# Tuning a minibinder against a DUF1292 protein

The target is a DUF1292 domain-containing protein from Heliobacterium.

Target sequence: MELEREQAERLEKEENNRIVVRYLCGGYKRKVIFNGRWLIRDVEGEGDVNTLYSVALTTKEQLFVLIVNRETNEGDYLVFPTFDEMSDSDQVPPNILELVAGELGEECIEFLDI

Starting binder, 67 residues: HPPTAAELLRQRDQVYQQQEQVRARYDARAPQEPTEESEAADEEDERIQDALLARLAELRRQLAAVQ

In silico complex, binder last:
């Protein structure tokens, strides 16, 4: 009884966390599926208004970064195990890093509800 | 008469807004188990996105021609 309720709650969370992204890579349609939640979605990188960044926190606590040209939908993704690795990579502009750090800080405070 | 650069930029911004709406619809459907209805909606939005990208390519050509 208790175990069945816990399993049902876990399955509901997994369904509600499904993310599907679509983009082009070399002109070919790509579809990527994982479990997580968006921290930011379709935000312009400083210095290039045509490049959009989307960052998700996965259920495995990694950072998924989608980088897409808004004019063509051409793009790619990156996955970082930690925020520090994302920050040190030089692949993500400072304005995006600032927004992601803010979202991670607010989420950590909320989960540590004492 | 031929469109001005300002008119072409406004049309481009309308396409950007429509792309945002397509992505929002995808994001709203993604959490649930696929159904025939949601798969049909995904296919329609894929066709819409293809058309929006073609529109952006045409707007880029027209903008280049007026400058």
């Amino acid at each position: 009884m208790e175990l069945e309720r816990e399993q049902a709650e876990r399955l509901e969370k997994e369904e509600n966390n499904r993310i599907v992204v679509r983009y082009l890579c070399g002109g070919y349609k790509r579809k990527v599926i994982f479990n997580g939640r968006w921290l930011i979605r379709d935000v312009e990188g400083e210095g290039d208004v045509n490049t959009l960044y989307s960052v998700a926190l996965t259920t495995k606590e990694q950072l998924f970064v989608l980088i897409v040209n808004r004019e063509t939908n051409e793009g790619d993704y990156l996955v970082f195990p930690t925020f520090d690795e994302m920050s040190d990579s030089d692949q993500v502009p400072p304005n995006i890093l600032e927004l992601v750090a803010g979202e991670l800080g607010e989420e950590c405070i909320e989960f540590l509800d004492i | 008469h031929p469109p001005t650069a300002a008119e072409l930029l406004r049309q481009r911004d309308q396409v950007y807004q429509q792309q945002e709406q397509v992505r929002a619809r995808y994001d709203a459907r993604a959490p649930q188990e696929p159904t025939e209805e949601s798969e049909a909606a995904d296919e329609e939005d894929e066709r819409i996105q293809d058309a929006l990208l073609a529109r952006l390519a045409e707007l880029r050509r027209q903008l280049a021609a007026v400058q």

Every structure and every effect on binding described here comes from computation, with nothing measured in the lab.

## The salt bridges

What happens with the double swap Glu46→Lys/Asp50→Gln in the binder's second helix?

Result: Predicted binding is far weaker than for the starting design, our first reference. Both original acids form salt bridges with target Lys29. The mutant reverses one charge and neutralizes the other, and can no longer be placed reliably on the target. Lost attraction and new repulsion are plausible causes, though the swaps cannot be judged separately.

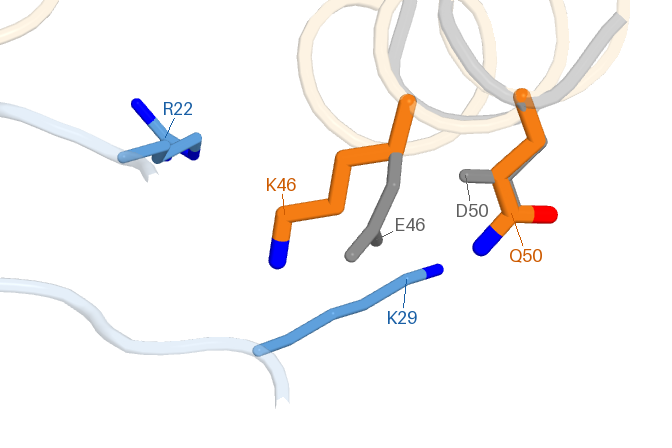
Glu46→Lys/Asp50→Gln overlaid on the reference pose near target Arg22 and Lys29, with old side chains gray, new ones orange and target residues blue. Here and below, any dashes link polar atoms that lie close in one sampled model; a bond that most other predictions lack is treated as absent in the text.

What does Arg23→Gln do in the binder's first helix?

Result: It is predicted to be very damaging. Binder Arg23 rests against target Asp42 and forms a salt bridge with it. Glutamine can hydrogen bond but is shorter and uncharged, which may be why the mutant has no clear binding position.

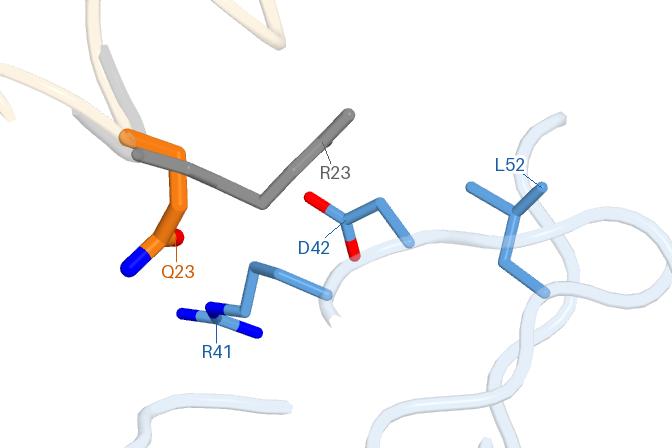
Arg23→Gln overlaid on the reference pose beside target Arg41, Asp42 and Leu52.

The binder has its own Asp42, in the second helix. How does Asp42→Asn fare?

Result: This mutant is expected to be a weaker binder. The aspartate pairs with target Arg22, which the neutral asparagine only grazes. Binder Glu46 switches its salt bridge from target Lys29 to Arg22, apparently filling one gap by opening another.

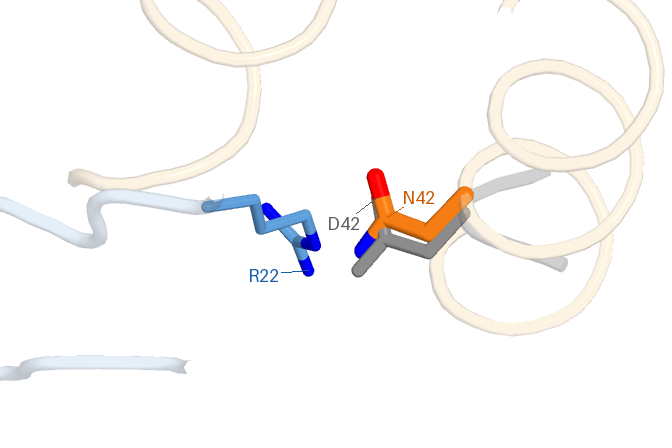
Binder Asp42→Asn next to target Arg22.

## Around target Glu71

What follows from Gln49→Gly/Arg60→Tyr, both in the second helix?

Result: The pair is computed to be highly unfavorable. Binder Gln49 only brushes target Asn73, but Arg60 lies against target Glu71, forming a salt bridge and a hydrogen bond to its backbone. The mutant's placement is uncertain. Tyrosine lacks the positive charge and glycine tends to loosen helices, so either could contribute.

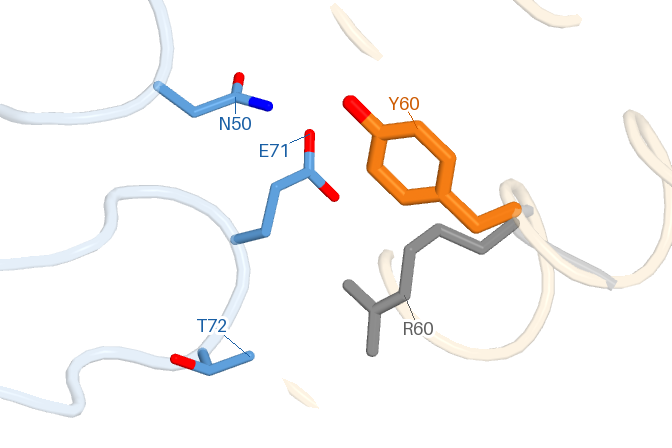
Arg60→Tyr overlaid on the reference pose near target Asn50, Glu71 and Thr72.

And Tyr16→Asp, in the first helix?

Result: The swap is predicted to diminish binding sharply. Binder Tyr16 leans on target Arg70 and Glu71 and hydrogen bonds to the latter. With aspartate, no dependable complex emerges. A short acid offers less contact surface and probably repels the target's glutamate.

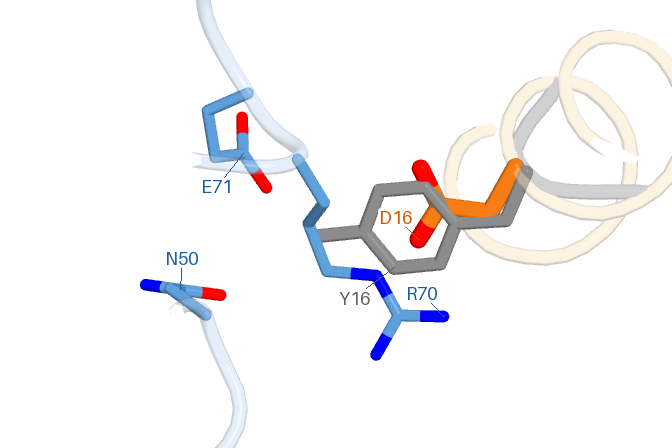
Tyr16→Asp overlaid on the reference pose near target Asn50, Arg70 and Glu71.

## Near the binder's connecting loop

How does Ala30→Thr play out, late in the first helix?

Result: Predicted binding is much weaker. Binder Ala30 nestles against target Val20 while its backbone hydrogen bonds to target Arg18; threonine hardly reaches either. Binder Pro31 also loses target Asn16, and binder Asp42 loses its bridge to target Arg22. Binder Tyr26 gains a hydrogen bond to that arginine, and Glu46 leaves target Lys29 to pair with it. The branched side chain seems too bulky for this close approach.

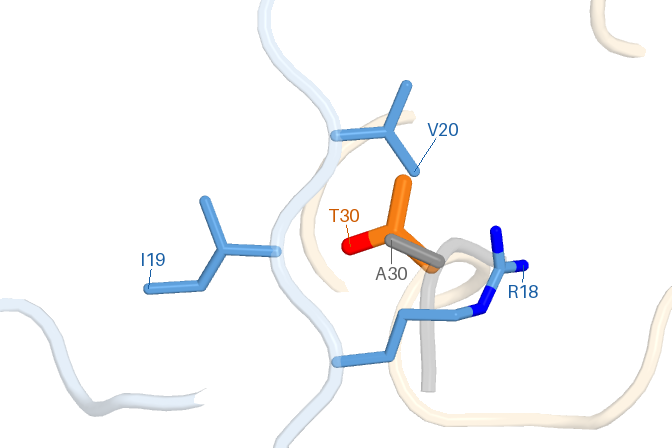
Ala30→Thr beside target Arg18, Ile19 and Val20.

What about Glu33→Gly, in the loop itself?

Result: This mutant is expected to be a stronger binder, and it becomes the reference. Binder Glu33 has no lasting target contact, and glycine only skims target Arg18, but binder Ala30 gains contact with target Ile19. A more flexible loop may help the neighboring helix end settle against the target.

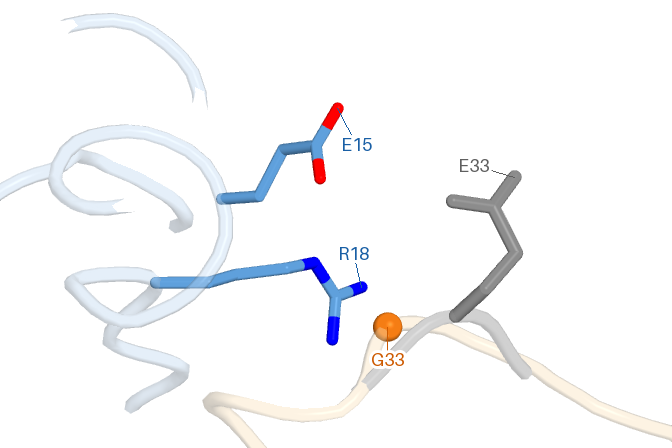
Glu33→Gly near target Glu15 and Arg18.

## Along the two helices

With Gly33 carried forward, what does Tyr16→Leu do?

Result: It is computed to be strongly unfavorable. The swap removes the ring that meets target Arg70 and Glu71, along with its hydrogen-bonding hydroxyl, and the binding position becomes unclear. With its present neighbors, leucine apparently does too little to hold this target loop.

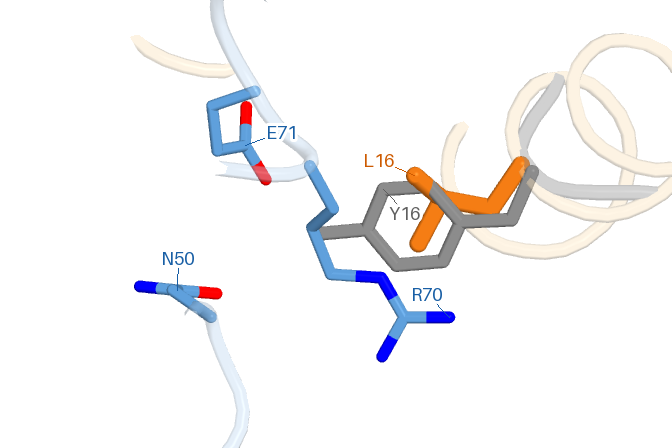
Tyr16→Leu overlaid on the reference pose near target Asn50, Arg70 and Glu71.

How does Arg23→Gln behave in the Gly33 background?

Result: Predicted binding is again far weaker. Without the charge that pairs with target Asp42, the mutant lacks a convincing fit, suggesting that the altered loop cannot make up for this salt bridge.

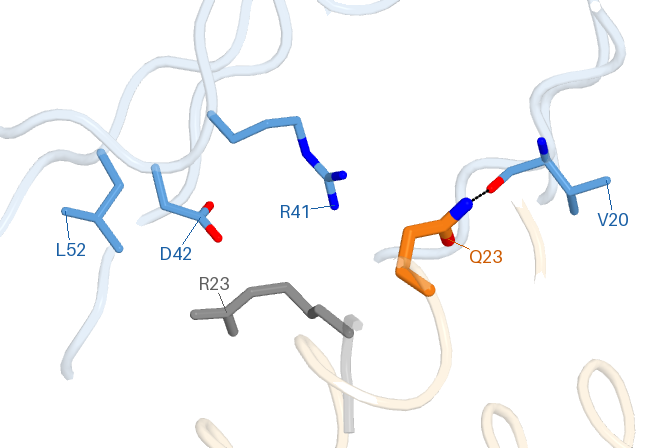
Arg23→Gln with target Val20, Arg41, Asp42 and Leu52.

What comes of Ala6→Glu, early in the first helix?

Result: The swap is predicted to be tolerated, with binding essentially unchanged, and the reference keeps Ala6. Neither side chain makes sustained contact with the target, so the added charge probably has little to act on.

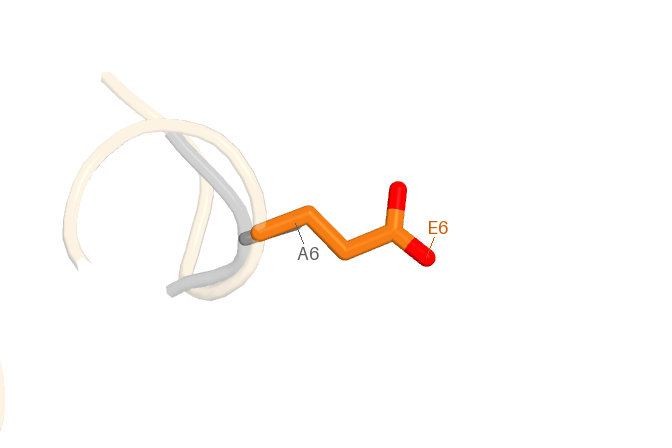
Ala6→Glu, with no target residue near enough to draw.

What is the effect of Ala30→Phe/Arg60→Gln, one swap in each helix?

Result: Together they are predicted to be severely damaging. In the reference, binder Ala30 fits against target Ile19 and Val20 and bonds through its backbone to Arg18, while binder Arg60 grips target Glu71. The mutant finds no trustworthy arrangement. Crowding by the ring, loss of the charge, or both could be responsible.

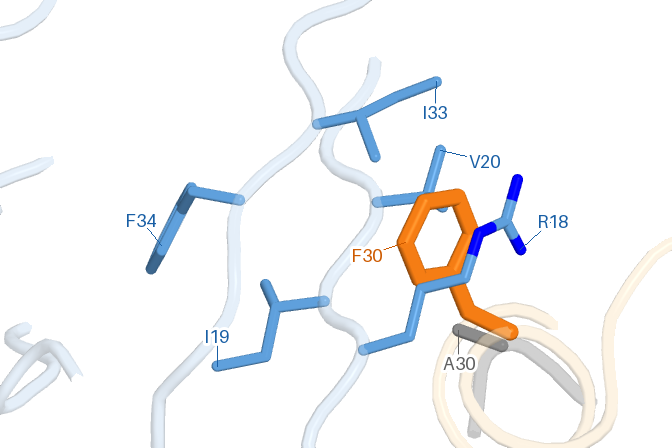
Ala30→Phe overlaid on the reference pose among target Arg18, Ile19, Val20, Ile33 and Phe34.

How does the second helix take Leu56→Ala?

Result: The mutant is expected to be a much weaker binder. Binder Leu56 presses against target Glu71, and with alanine the complex is poorly defined. Even a charged residue has a hydrocarbon stretch to pack against, and a lone methyl group is probably too short to reach it.

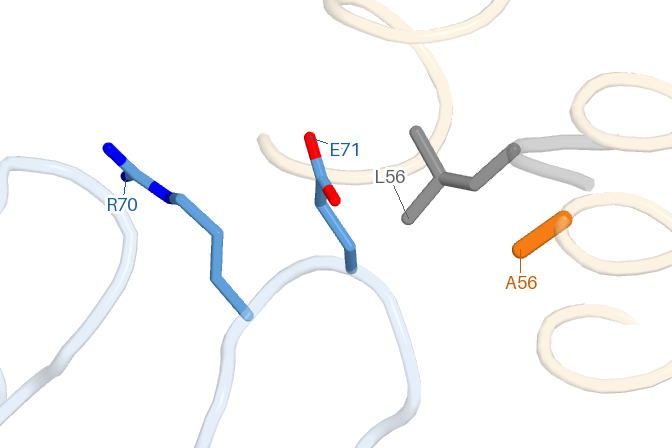
Leu56→Ala near target Arg70 and Glu71.

What about Pro31→Asp/Arg60→Lys?

Result: This combination is predicted to diminish binding greatly. Binder Pro31, at the end of the first helix, contacts target Asn16, and binder Arg60 engages target Glu71. Lysine keeps the charge but lacks arginine's broad hydrogen-bonding head, while aspartate replaces a rigid ring with an acid. The mutant's geometry is too uncertain to show which matters more.

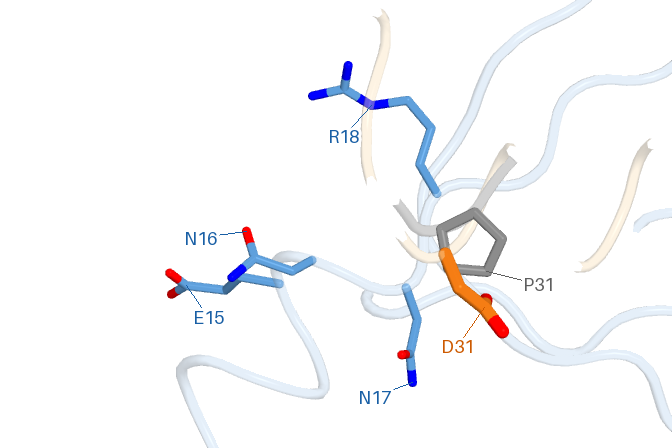
Pro31→Asp beside target Glu15, Asn16, Asn17 and Arg18.

## The target's Arg70 loop and charged sites

What does Tyr16→Phe bring?

Result: It is predicted to boost binding, and Phe16 joins Gly33 in the reference. The ring still lies against target Arg70 and Glu71. The hydroxyl's hydrogen bond to Glu71 disappears, but binder Arg12 gains a salt bridge to that glutamate, which may more than repay the loss.

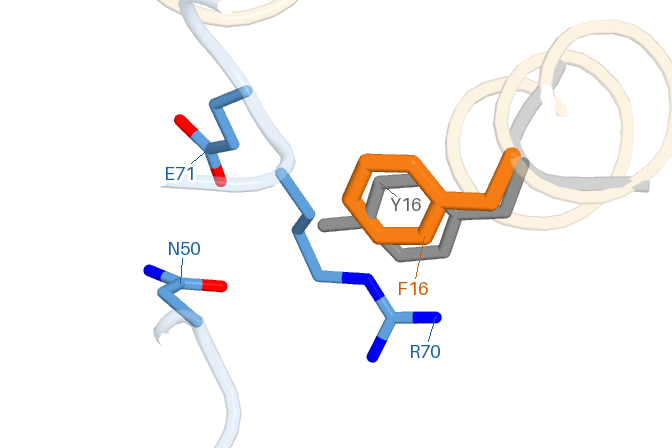
Tyr16→Phe near target Asn50, Arg70 and Glu71.

With Phe16 in place, how does Arg23→Gln fare?

Result: Once more it is computed to be highly unfavorable. The reference still pairs binder Arg23 with target Asp42, and the mutant cannot be positioned with any certainty. The same outcome in three backgrounds suggests that this pairing is an anchor.

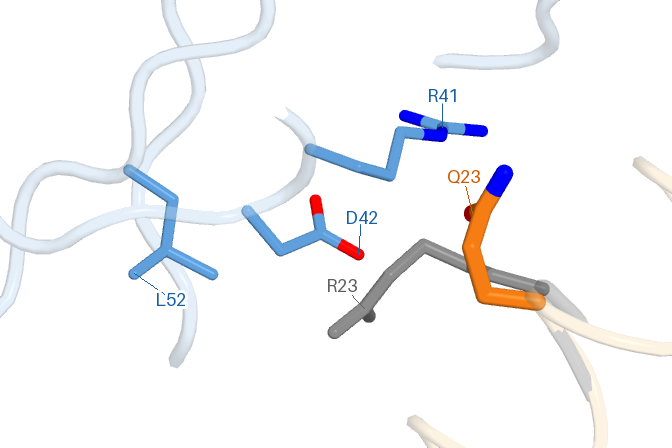
Arg23→Gln overlaid on the reference pose near target Arg41, Asp42 and Leu52.

What happens with Phe16→Met/Leu53→Phe?

Result: Predicted binding is far weaker. Binder Phe16 covers target Arg70 and Glu71, while Leu53, in the second helix, meets target Thr72 and Asn73. No reliable complex is found for the mutant. Methionine is more flexible than the ring it replaces and phenylalanine may crowd position 53, but neither swap is tested alone.

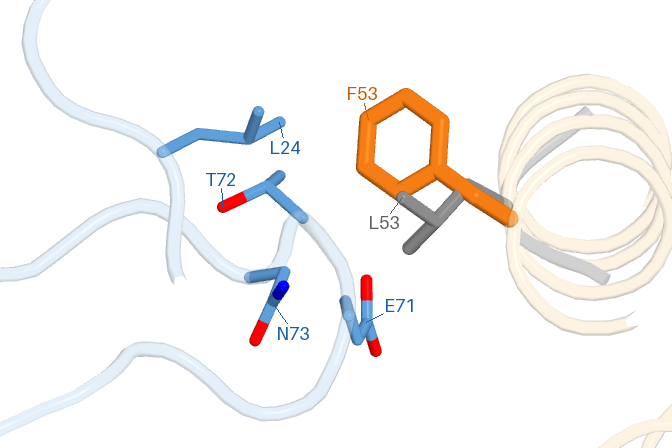
Leu53→Phe overlaid on the reference pose near target Leu24, Glu71, Thr72 and Asn73.

And Asp50→Asn, in the second helix?

Result: The swap is predicted to be very damaging. Binder Asp50 forms a salt bridge with target Lys29, whereas asparagine keeps no stable target contact. Binder Arg12 also loses its bridge to target Glu71, although binder Gln19 gains a hydrogen bond to the backbone of target Arg70. Since aspartate and asparagine are similar in shape, charge is the likely difference.

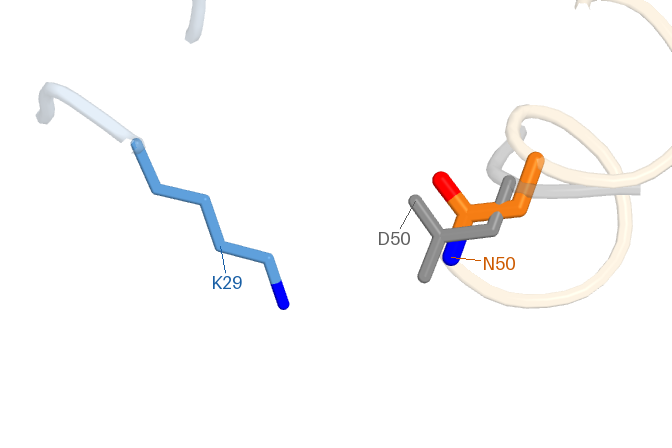
Asp50→Asn beside target Lys29.

What does Phe16→Leu/Gln19→Lys do in the first helix?

Result: The pair is predicted to be advantageous, and both swaps enter the reference. Leu16 keeps the contact with target Arg70 and Glu71. Where Gln19 only brushes Arg70, Lys19 hydrogen bonds to its backbone and to target Asn73. Binder Arg23 and Pro34 gain contact with target Arg41 and Arg18 respectively, while binder Arg60 loses its hydrogen bond to the backbone of target Glu71.

Predicted binding was much weaker for the earlier Leu16 mutant, which differs from this one only in having Gln19. That points to Lys19 making leucine workable, perhaps by securing the same target loop.

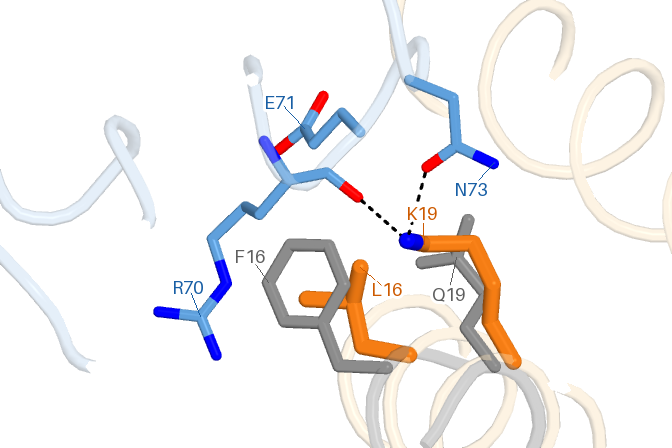
Phe16→Leu/Gln19→Lys with target Arg70, Glu71 and Asn73.

## The whole interface

The best design overall carries Tyr16→Leu/Gln19→Lys/Glu33→Gly. It is expected to be a far stronger binder than the start, and its interface is modelled with confidence.

Final sequence: HPPTAAELLRQRDQVLQQKEQVRARYDARAPQGPTEESEAADEEDERIQDALLARLAELRRQLAAVQ

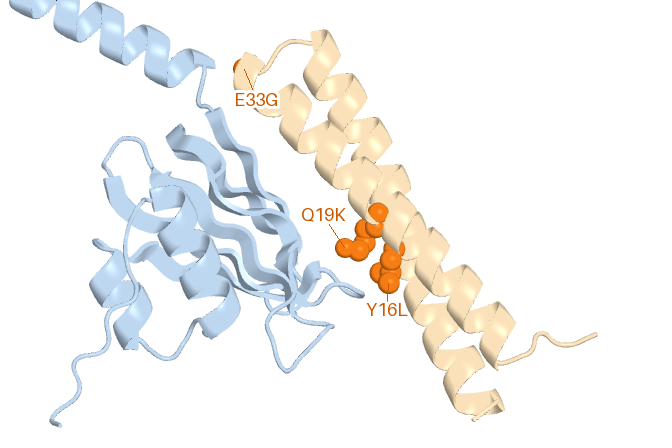
The final complex, with the target pale blue, the binder pale orange and side chains that differ from the start shown as orange spheres.

The predictions favor a binder that matches this target's charges. Arginines at binder positions 23 and 60 meet target Asp42 and Glu71, with binder Arg12 also reaching Glu71. Acids at binder positions 42, 46 and 50 serve target Arg22 and Lys29. The evidence is clearest at 23, 42 and 50, where a single neutral replacement weakens predicted binding; 46 and 60 change only in double mutants. Binder Tyr26 and Asp27 contact target Arg22 and Arg41 but remain untested.

Along the target stretch from Arg70 to Asn73, the predictions favor hydrophobic contact backed by polar bonds: leucines at binder positions 53 and 56, and at 16 either phenylalanine or, better still, leucine accompanied by Lys19. Near target Arg18 and Val20, they favor a small alanine at binder position 30 and a flexible glycine at 33. They argue against neutralizing the binder's salt bridges, enlarging Ala30, shortening Leu56, placing an acid at 16, or using Leu16 without its lysine partner.